# Changes to a minibinder against a bacterial cupin type-2 domain-containing protein

Target sequence: MGSLLTDIPSTLPSEIFQDLVKTDNVRIERIISKGHSTSDSDWYDQTEHEWVLVVKGQAKILFEDGMKELHLKEGDYVNISARQRHKVSWTHPTEETIWLAVFYS

Starting binder: QNEFDEYFLYFLEAAARGNGQAAQIFRRLLNAVRRQGPNSRRARRLFQQLEQLPGRIGRIVARARRRARRGSPAARAEFEQLLRELQQQ

Computed backbone of the complex, before any changes:
């Protein structure tokens, strides 16, 4: 048994990633952010599909195609297709944002 | 631009030699670059872990990152100088 809401570090100089499940076909991560964002010049571009849920906190994801920005609050999720260029444009600066990310092929 | 070209990956491997924690992070970074891609969130986060290592290894890696964005053979001499600095005191 585990909890996404416990064992949160008191300091977060960068995002923290924790593998919860890792198989050949599926990887599940807890991600913890607090004010972290992707720099203006950088775009994520990854070979896996990603389904990501905001369990606690708030974040924004910006997609390069159309420059669409999604504001995700607690309980909100989005599926990011493989090779779909995106970035984390904002995470709440004063509260932790806890993400559950499922990477699949 | 893909900053994890052959010159920068060679530098990172050499810099991590002799530092067990750095070597473990580099192995995971190389795997992430190969499997998820050089611009994946996982690859970017693993590189940040190298930069955040305490001491000279973290500082040298951070300095090397700024040069790696050029991605050219001209950066090789600068990487070799940084490796020499890492090994000196």
């Amino acid at each position: 048994m585990g909890s996404l809401l416990t064992d949160i570090p008191s300091t977060l100089p960068s995002e923290i990633f924790q593998d919860l499940v890792k198989t050949d076909n599926v990887r599940i991560e807890r991600i913890i952010s607090k004010g972290h964002s992707t720099s203006d010049s950088d775009w994520y571009d990854q070979t896996e599909h990603e389904w990501v849920l905001v369990v606690k906190g708030q974040a924004k994801i910006l997609f390069e195609d159309g420059m669409k920005e999604l504001h995700l609050k607690e309980g909100d999720y989005v599926n990011i297709s493989a090779r779909q260029r995106h970035k984390v444009s904002w995470t709440h600066p004063t509260e932790e944002t806890i993400w559950l990310a499922v990477f699949y092929s | 631009q893909n900053e994890f070209d052959e010159y920068f990956l060679y530098f990172l491997e050499a810099a991590a030699r002799g530092n067990g924690q750095a070597a473990q992070i580099f192995r995971r970074l190389l795997n992430a670059v190969r499997r998820q891609g050089p611009n994946s969130r996982r690859a970017r986060r693993l590189f940040q872990q190298l930069e955040q290592l305490p001491g000279r290894i973290g500082r040298i890696v951070a300095r090397a990152r700024r040069r790696a964005r050029r991605g050219s053979p001209a950066a090789r001499a600068e990487f070799e100088q940084l490796l020499r600095e890492l090994q000196q005191q």

The complexes described here are computer models, and every binding outcome is a prediction drawn from them rather than a measurement.

## Step 1: Ser40Gln + Arg41Lys

The binder's loop residue Ser40 rests against target Gln46. Arg41, in helix 3, forms a salt bridge with target Glu15 and lies against Phe17, Ile31 and Tyr44. Predicted affinity falls, and no reliable pose emerges. Lysine keeps the charge, so arginine's broad, flat tip may matter, though Gln40 could also be responsible.

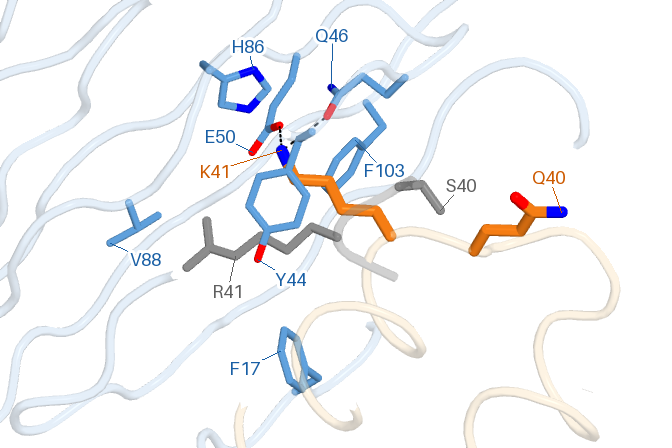
Ser40Gln + Arg41Lys near target Phe17, Tyr44 and Gln46, with old side chains gray, new ones orange and target residues blue. In every panel, a dashed line is a polar contact in that particular model; the text follows the consensus of the predictions, so the two can differ.

## Step 2: Gln36Leu + Asn39Ser

The binder's Gln36 (helix 2) and Asn39 (loop) hydrogen-bond backbone to backbone with target Thr47 and Asp45, respectively, and Gln36 also touches Glu48. Predicted affinity drops, leaving the placement uncertain. Leucine may suit these polar surroundings poorly.

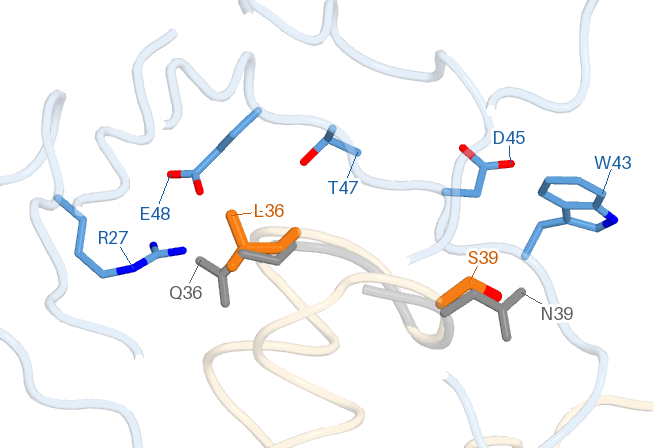
Gln36Leu + Asn39Ser near target Asp45, Thr47 and Glu48.

## Step 3: Asn39Leu + Arg45Ala

Asn39 holds its backbone bond to target Asp45, while helix 3's Arg45 pairs with target Glu15 and touches Phe17. Predicted affinity rises, and this becomes the working design. Leu39 keeps the bond and adds packing on Asp45, and Ala45 still touches Phe17. The binder's Arg41 gains contacts with target Gln46 and Val88, so a closer fit may outweigh the lost salt bridge.

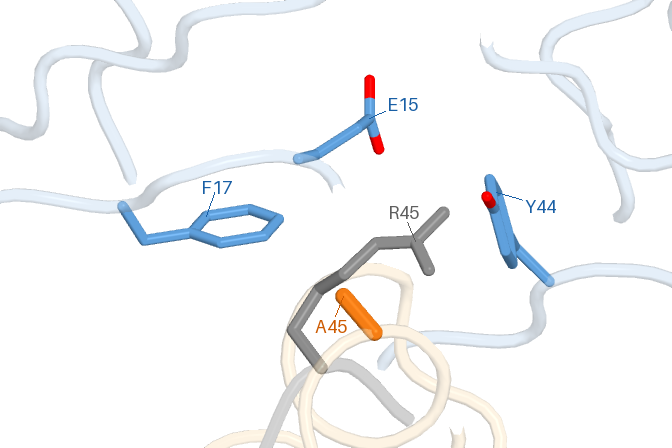
Arg45Ala beside target Glu15, Phe17 and Tyr44.

## Step 4: Arg35Asp + Arg42Leu

Arg35, in helix 2, bonds through its backbone to target Thr47 and sits near the positive Lys22 and Arg27. Helix 3's Arg42 touches target Phe17 and forms salt bridges with Asp19 and Glu29. Predicted affinity falls sharply, with no dependable pose. Leucine cannot pair with those acids, a plausible cause.

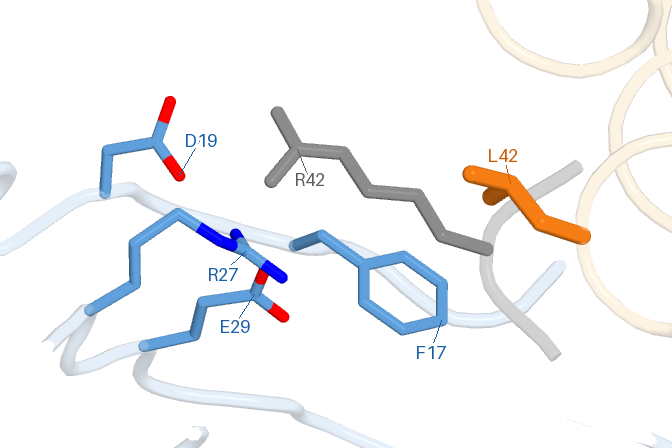
Arg42Leu overlaid on the earlier pose, near target Phe17, Asp19 and Glu29.

## Step 5: Arg35Ala + Arg41Lys + Arg42Glu

These binder arginines meet target Thr47, the Glu15/Phe17 region and the Asp19/Glu29 pair, respectively. The result is a steep fall in predicted affinity and an unresolved complex. Glu42 would probably repel the acids that arginine attracted.

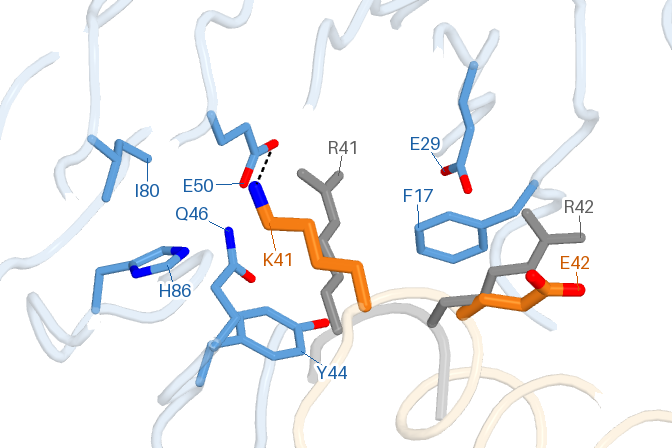
Arg41Lys + Arg42Glu near target Phe17, Glu29 and Tyr44.

## Step 6: Arg28Met + Arg41Glu

Helix 2's Arg28 only grazes target Phe17. Arg41 pairs with target Glu15 amid Phe17, Ile31, Tyr44, Val88 and Trp99. Predicted affinity plunges, and the binder finds no convincing position. Reversing the charge beside Glu15 is the likelier cause.

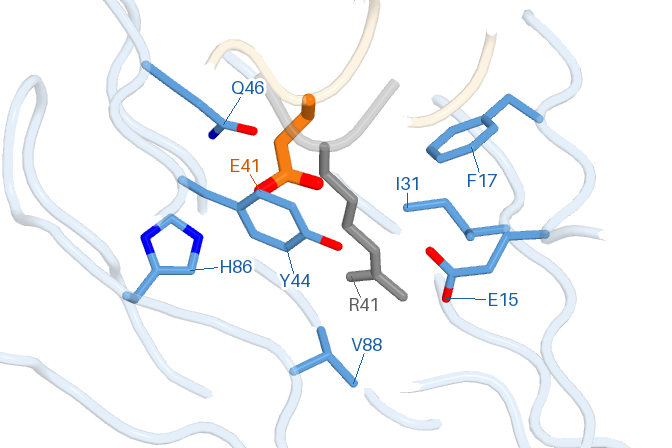
Arg41Glu overlaid on the earlier pose, near target Glu15, Phe17 and Tyr44.

## Step 7: Gln36Val + Gln52Leu

Gln36 touches target Arg27 and bonds to Thr47, while helix 3's Gln52 bonds to the backbone of target Pro13. Predicted affinity falls a long way, without a trustworthy pose. Neither new side chain can hydrogen-bond, which may explain the loss.

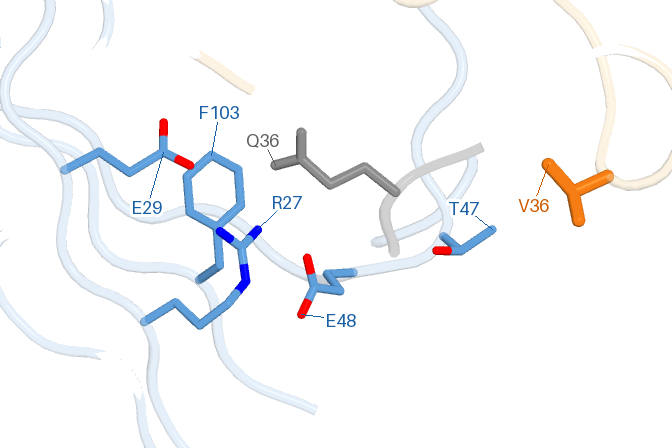
Gln36Val overlaid on the earlier pose, near target Arg27, Thr47 and Glu48.

## Step 8: Phe4Asp + Arg44Tyr

Phe4, in helix 1, has no lasting target contact. Helix 3's Arg44 pairs with target Asp42 and touches target Tyr44. Predicted affinity rises sharply, giving a new working design. The binder's new tyrosine lies against target Thr38, Asp42 and Tyr44 and bonds to the backbone of Ser39. A ring with a polar tip seems well matched to this loop. Asp4 makes no steady contact, though an indirect contribution remains possible.

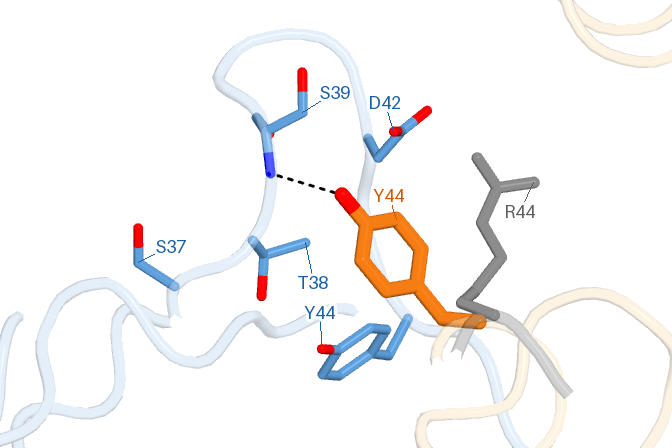
Arg44Tyr among target Thr38, Ser39, Asp42 and Tyr44.

## Step 9: Leu39Ile + Arg41Phe + Gln49Tyr

Leu39 lies along target Asp45, Arg41 pairs with target Glu15, and helix 3's Gln49 bonds to target Ser14. A large fall in predicted affinity follows, and the pose is uncertain. Phenylalanine could pack among the target's aromatic residues but cannot replace the salt bridge.

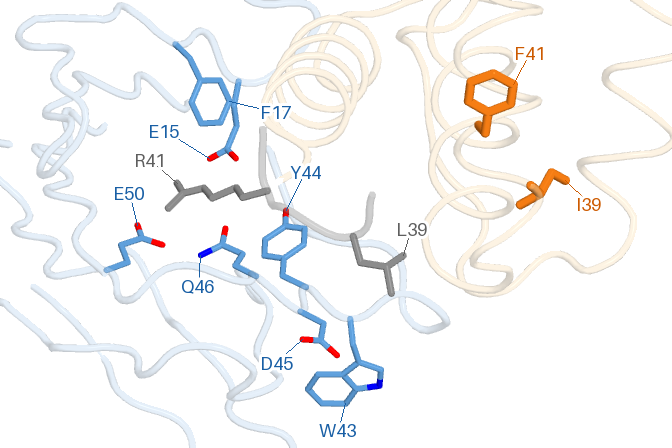
Leu39Ile + Arg41Phe overlaid on the earlier pose, near target Glu15, Phe17 and Asp45.

## Step 10: Gln36Asn + Arg42Lys + Ala77Arg

Gln36 bonds to target Thr47 and Glu48, Arg42 pairs with target Asp19 and Glu29, and helix 5's Ala77 has no steady contact. Predicted affinity rises, so all three changes enter the working design. Asn36 packs against target Gln46 and bonds to the backbone of Thr47 and Glu48, suggesting that the shorter amide fits this loop better. Lys42 keeps the salt bridges, and Arg77 makes no lasting contact. The binder's Arg28 and Tyr44 gain hydrogen bonds to target Phe17 and Asp42, respectively.

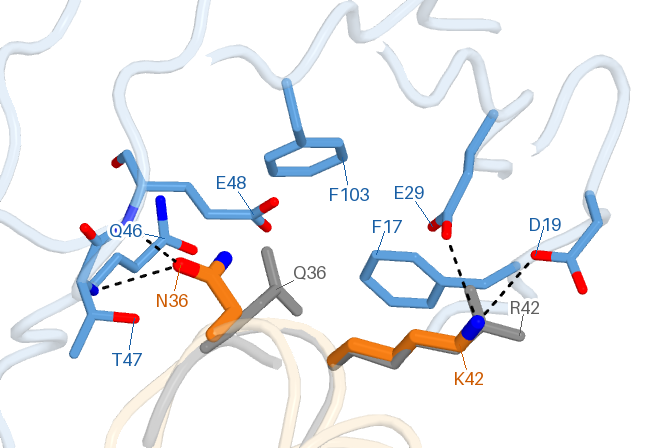
Gln36Asn + Arg42Lys near target Asp19, Glu29, Thr47 and Glu48.

## Step 11: Arg28Ile + Gly37Leu

Arg28 now bonds to the backbone of target Phe17, and the loop residue Gly37 brushes target Thr47. Predicted affinity drops steeply, with no settled pose. Isoleucine cannot make that bond, and replacing glycine may strain the binder's turn.

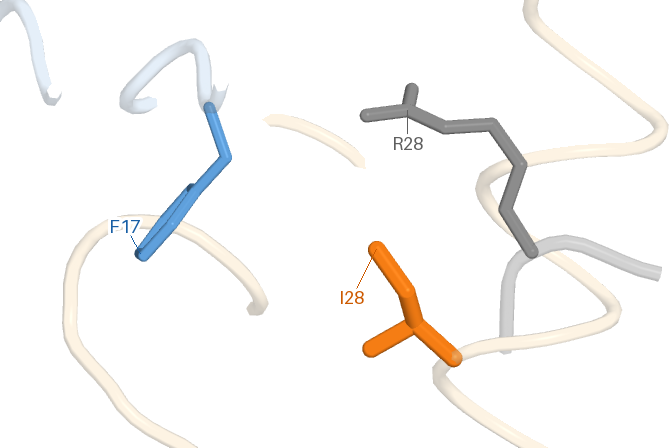
Arg28Ile overlaid on the earlier pose, beside target Phe17.

## Step 12: Asn36Gln + Lys42Gln

Asn36 contacts target Gln46, Thr47 and Glu48, while Lys42 pairs with target Asp19 and Glu29. Predicted affinity falls. Gln36 still bonds to Thr47 and Glu48 but leaves Gln46, and Gln42 retains only the Phe17 contact. The binder's Arg35 takes over the salt bridges, apparently without making up the loss.

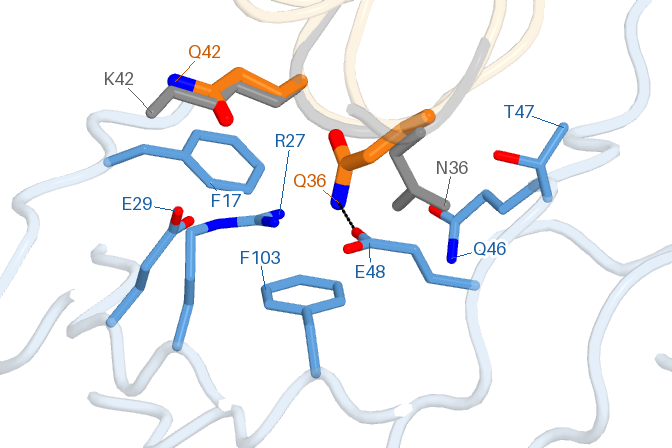
Asn36Gln + Lys42Gln near target Phe17, Glu29 and Thr47.

## Step 13: Asn31Gln + Arg35Leu

Helix 2's Asn31 skims target Lys22. Arg35 bonds to target Thr23 and Thr47 and lies against Arg27. Predicted affinity holds roughly level, and the working design stays. Gln31 remains peripheral, while Leu35 keeps the Arg27 packing and the backbone bond to Thr47. Relief from charge repulsion may offset the lost Thr23 bond.

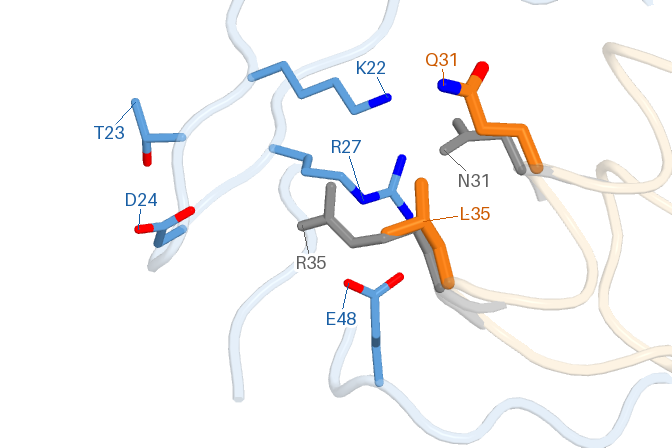
Asn31Gln + Arg35Leu near target Lys22, Thr23 and Arg27.

## Step 14: Ser40His + Gln52Trp + Arg69Val

Ser40 touches target Gln46, Gln52 meets target Pro13, and helix 4's Arg69 pairs with target Asp42. Predicted affinity falls heavily. His40 adds contact with target Phe103 and Trp52 still meets Pro13, but Val69 loses the salt bridge, which passes to binder Arg65. The binder also loses Asn36's backbone-to-backbone bond with Thr47 and Arg28's bond to Phe17, so added bulk may be shifting it.

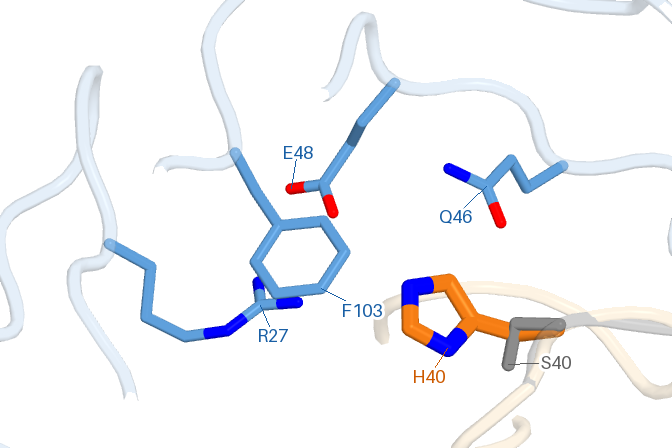
Ser40His near target Gln46 and Phe103.

## Step 15: Asn36Tyr + Arg41Asn + Gln52Ser

These binder residues engage target Thr47, Glu15 and Pro13, respectively. Predicted affinity comes out far lower, and no clear pose forms. Tyrosine may crowd the target's loop, while Asn41 lacks arginine's reach and charge.

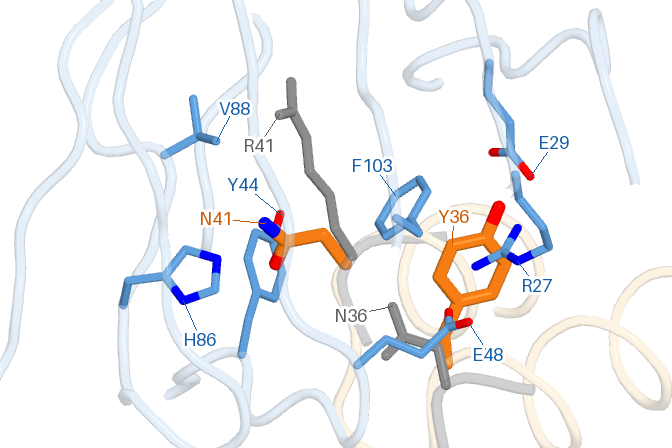
Asn36Tyr + Arg41Asn overlaid on the earlier pose, near target Arg27, Tyr44 and Glu48.

## Step 16: Arg41Trp + Lys42Trp

Both binder residues touch target Phe17, and together they pair with Glu15, Asp19 and Glu29. Predicted affinity tumbles, and the placement is unreliable. The bulky, neutral rings forfeit these salt bridges and probably crowd the site.

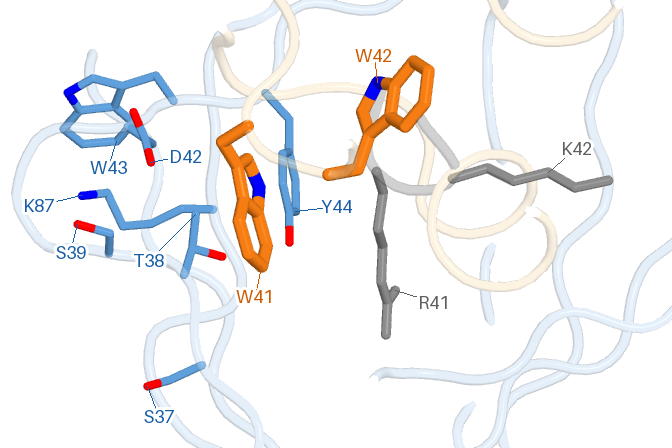
Arg41Trp + Lys42Trp overlaid on the earlier pose, with target Asp42, Trp43 and Tyr44.

## Step 17: Asn36Ser + Gln49Met

Asn36 fits against target Gln46, Thr47 and Glu48, and Gln49 bonds to target Ser14. Predicted affinity falls substantially. Ser36 bonds to target Arg27, Thr47 and Glu48 but loses asparagine's packing, while Met49 merely brushes Ser14 and Ile16. The binder's Tyr44 also loses its bond to target Asp42. These small losses may add up, but do not clearly explain so large a fall.

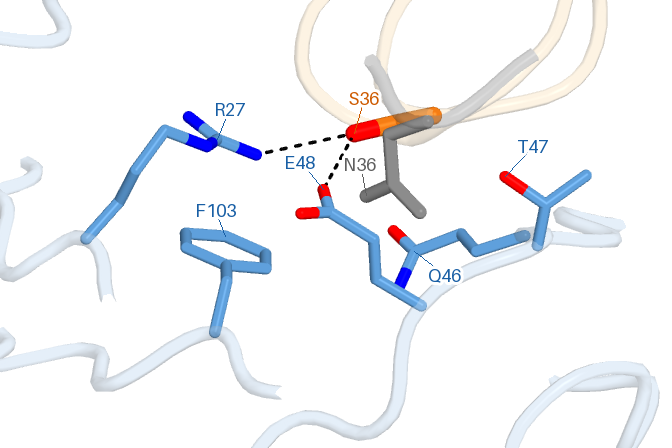
Asn36Ser near target Arg27, Thr47 and Glu48.

## Step 18: Arg35Gly + Leu39Asp

Arg35 contacts target Thr23, Arg27 and Thr47, and Leu39 lies along target Asp45. Predicted affinity declines. The backbone bonds to Thr47 and Asp45 survive, but Gly35 loses the side-chain contacts. Glycine may also loosen helix 2, and Asp39 puts a negative charge beside an acid.

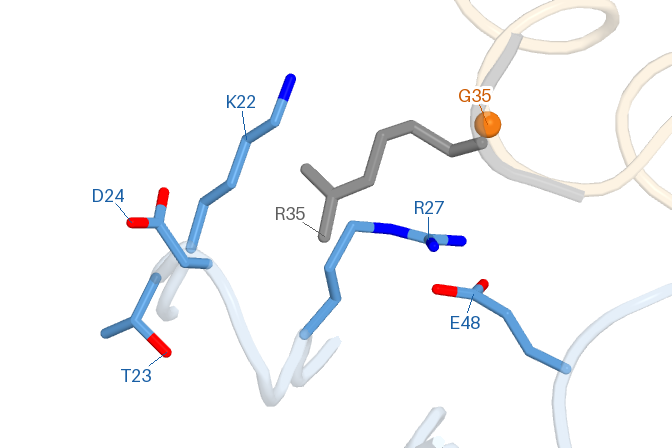
Arg35Gly near target Lys22, Thr23 and Arg27.

## What the predictions favor for this target

The best design comes from step 10, with predicted affinity far above the start. It carries Phe4Asp + Gln36Asn + Asn39Leu + Arg42Lys + Arg44Tyr + Arg45Ala + Ala77Arg.

Final binder: QNEDDEYFLYFLEAAARGNGQAAQIFRRLLNAVRRNGPLSRKAYALFQQLEQLPGRIGRIVARARRRARRGSPAARREFEQLLRELQQQ

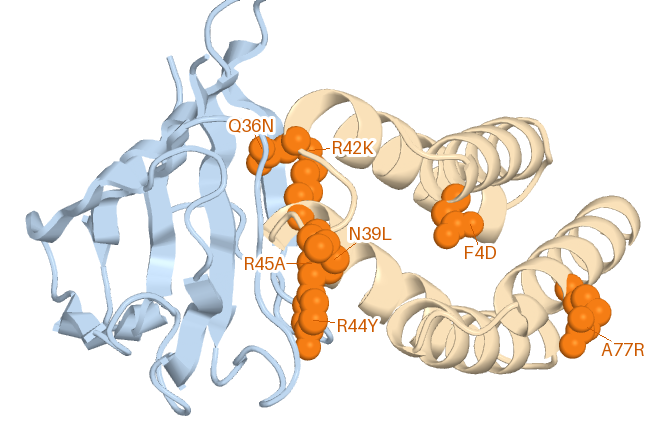
The final complex, with the target pale blue, the binder pale orange and changed side chains as orange spheres.

Because changes always come in groups, each preference is an inference. At the start of the binder's helix 3, the predictions favor Arg41, which combines a salt bridge to target Glu15 with packing in the largely aromatic patch around Phe17. Every variant replacing it, even with lysine, lacks a reliable pose. Binder position 42 favors lysine or arginine facing target Asp19 and Glu29. Tyrosine at 44 suits the target loop around Asp42, and alanine suffices at 45.

Along the target's Asp45 to Glu48 stretch, the models favor backbone hydrogen bonds, with Asn36, Gly37, Leu39 and a small Ser40 on the binder. Position 35 appears to accept arginine or leucine against target Arg27. Polar contacts from binder Arg28, Gln49, Gln52 and Arg69 support the edges.

The predictions discourage neutral or acidic residues at binder positions 41 and 42, hydrophobic ones at 36, and trading the polar edge contacts for nonpolar bulk.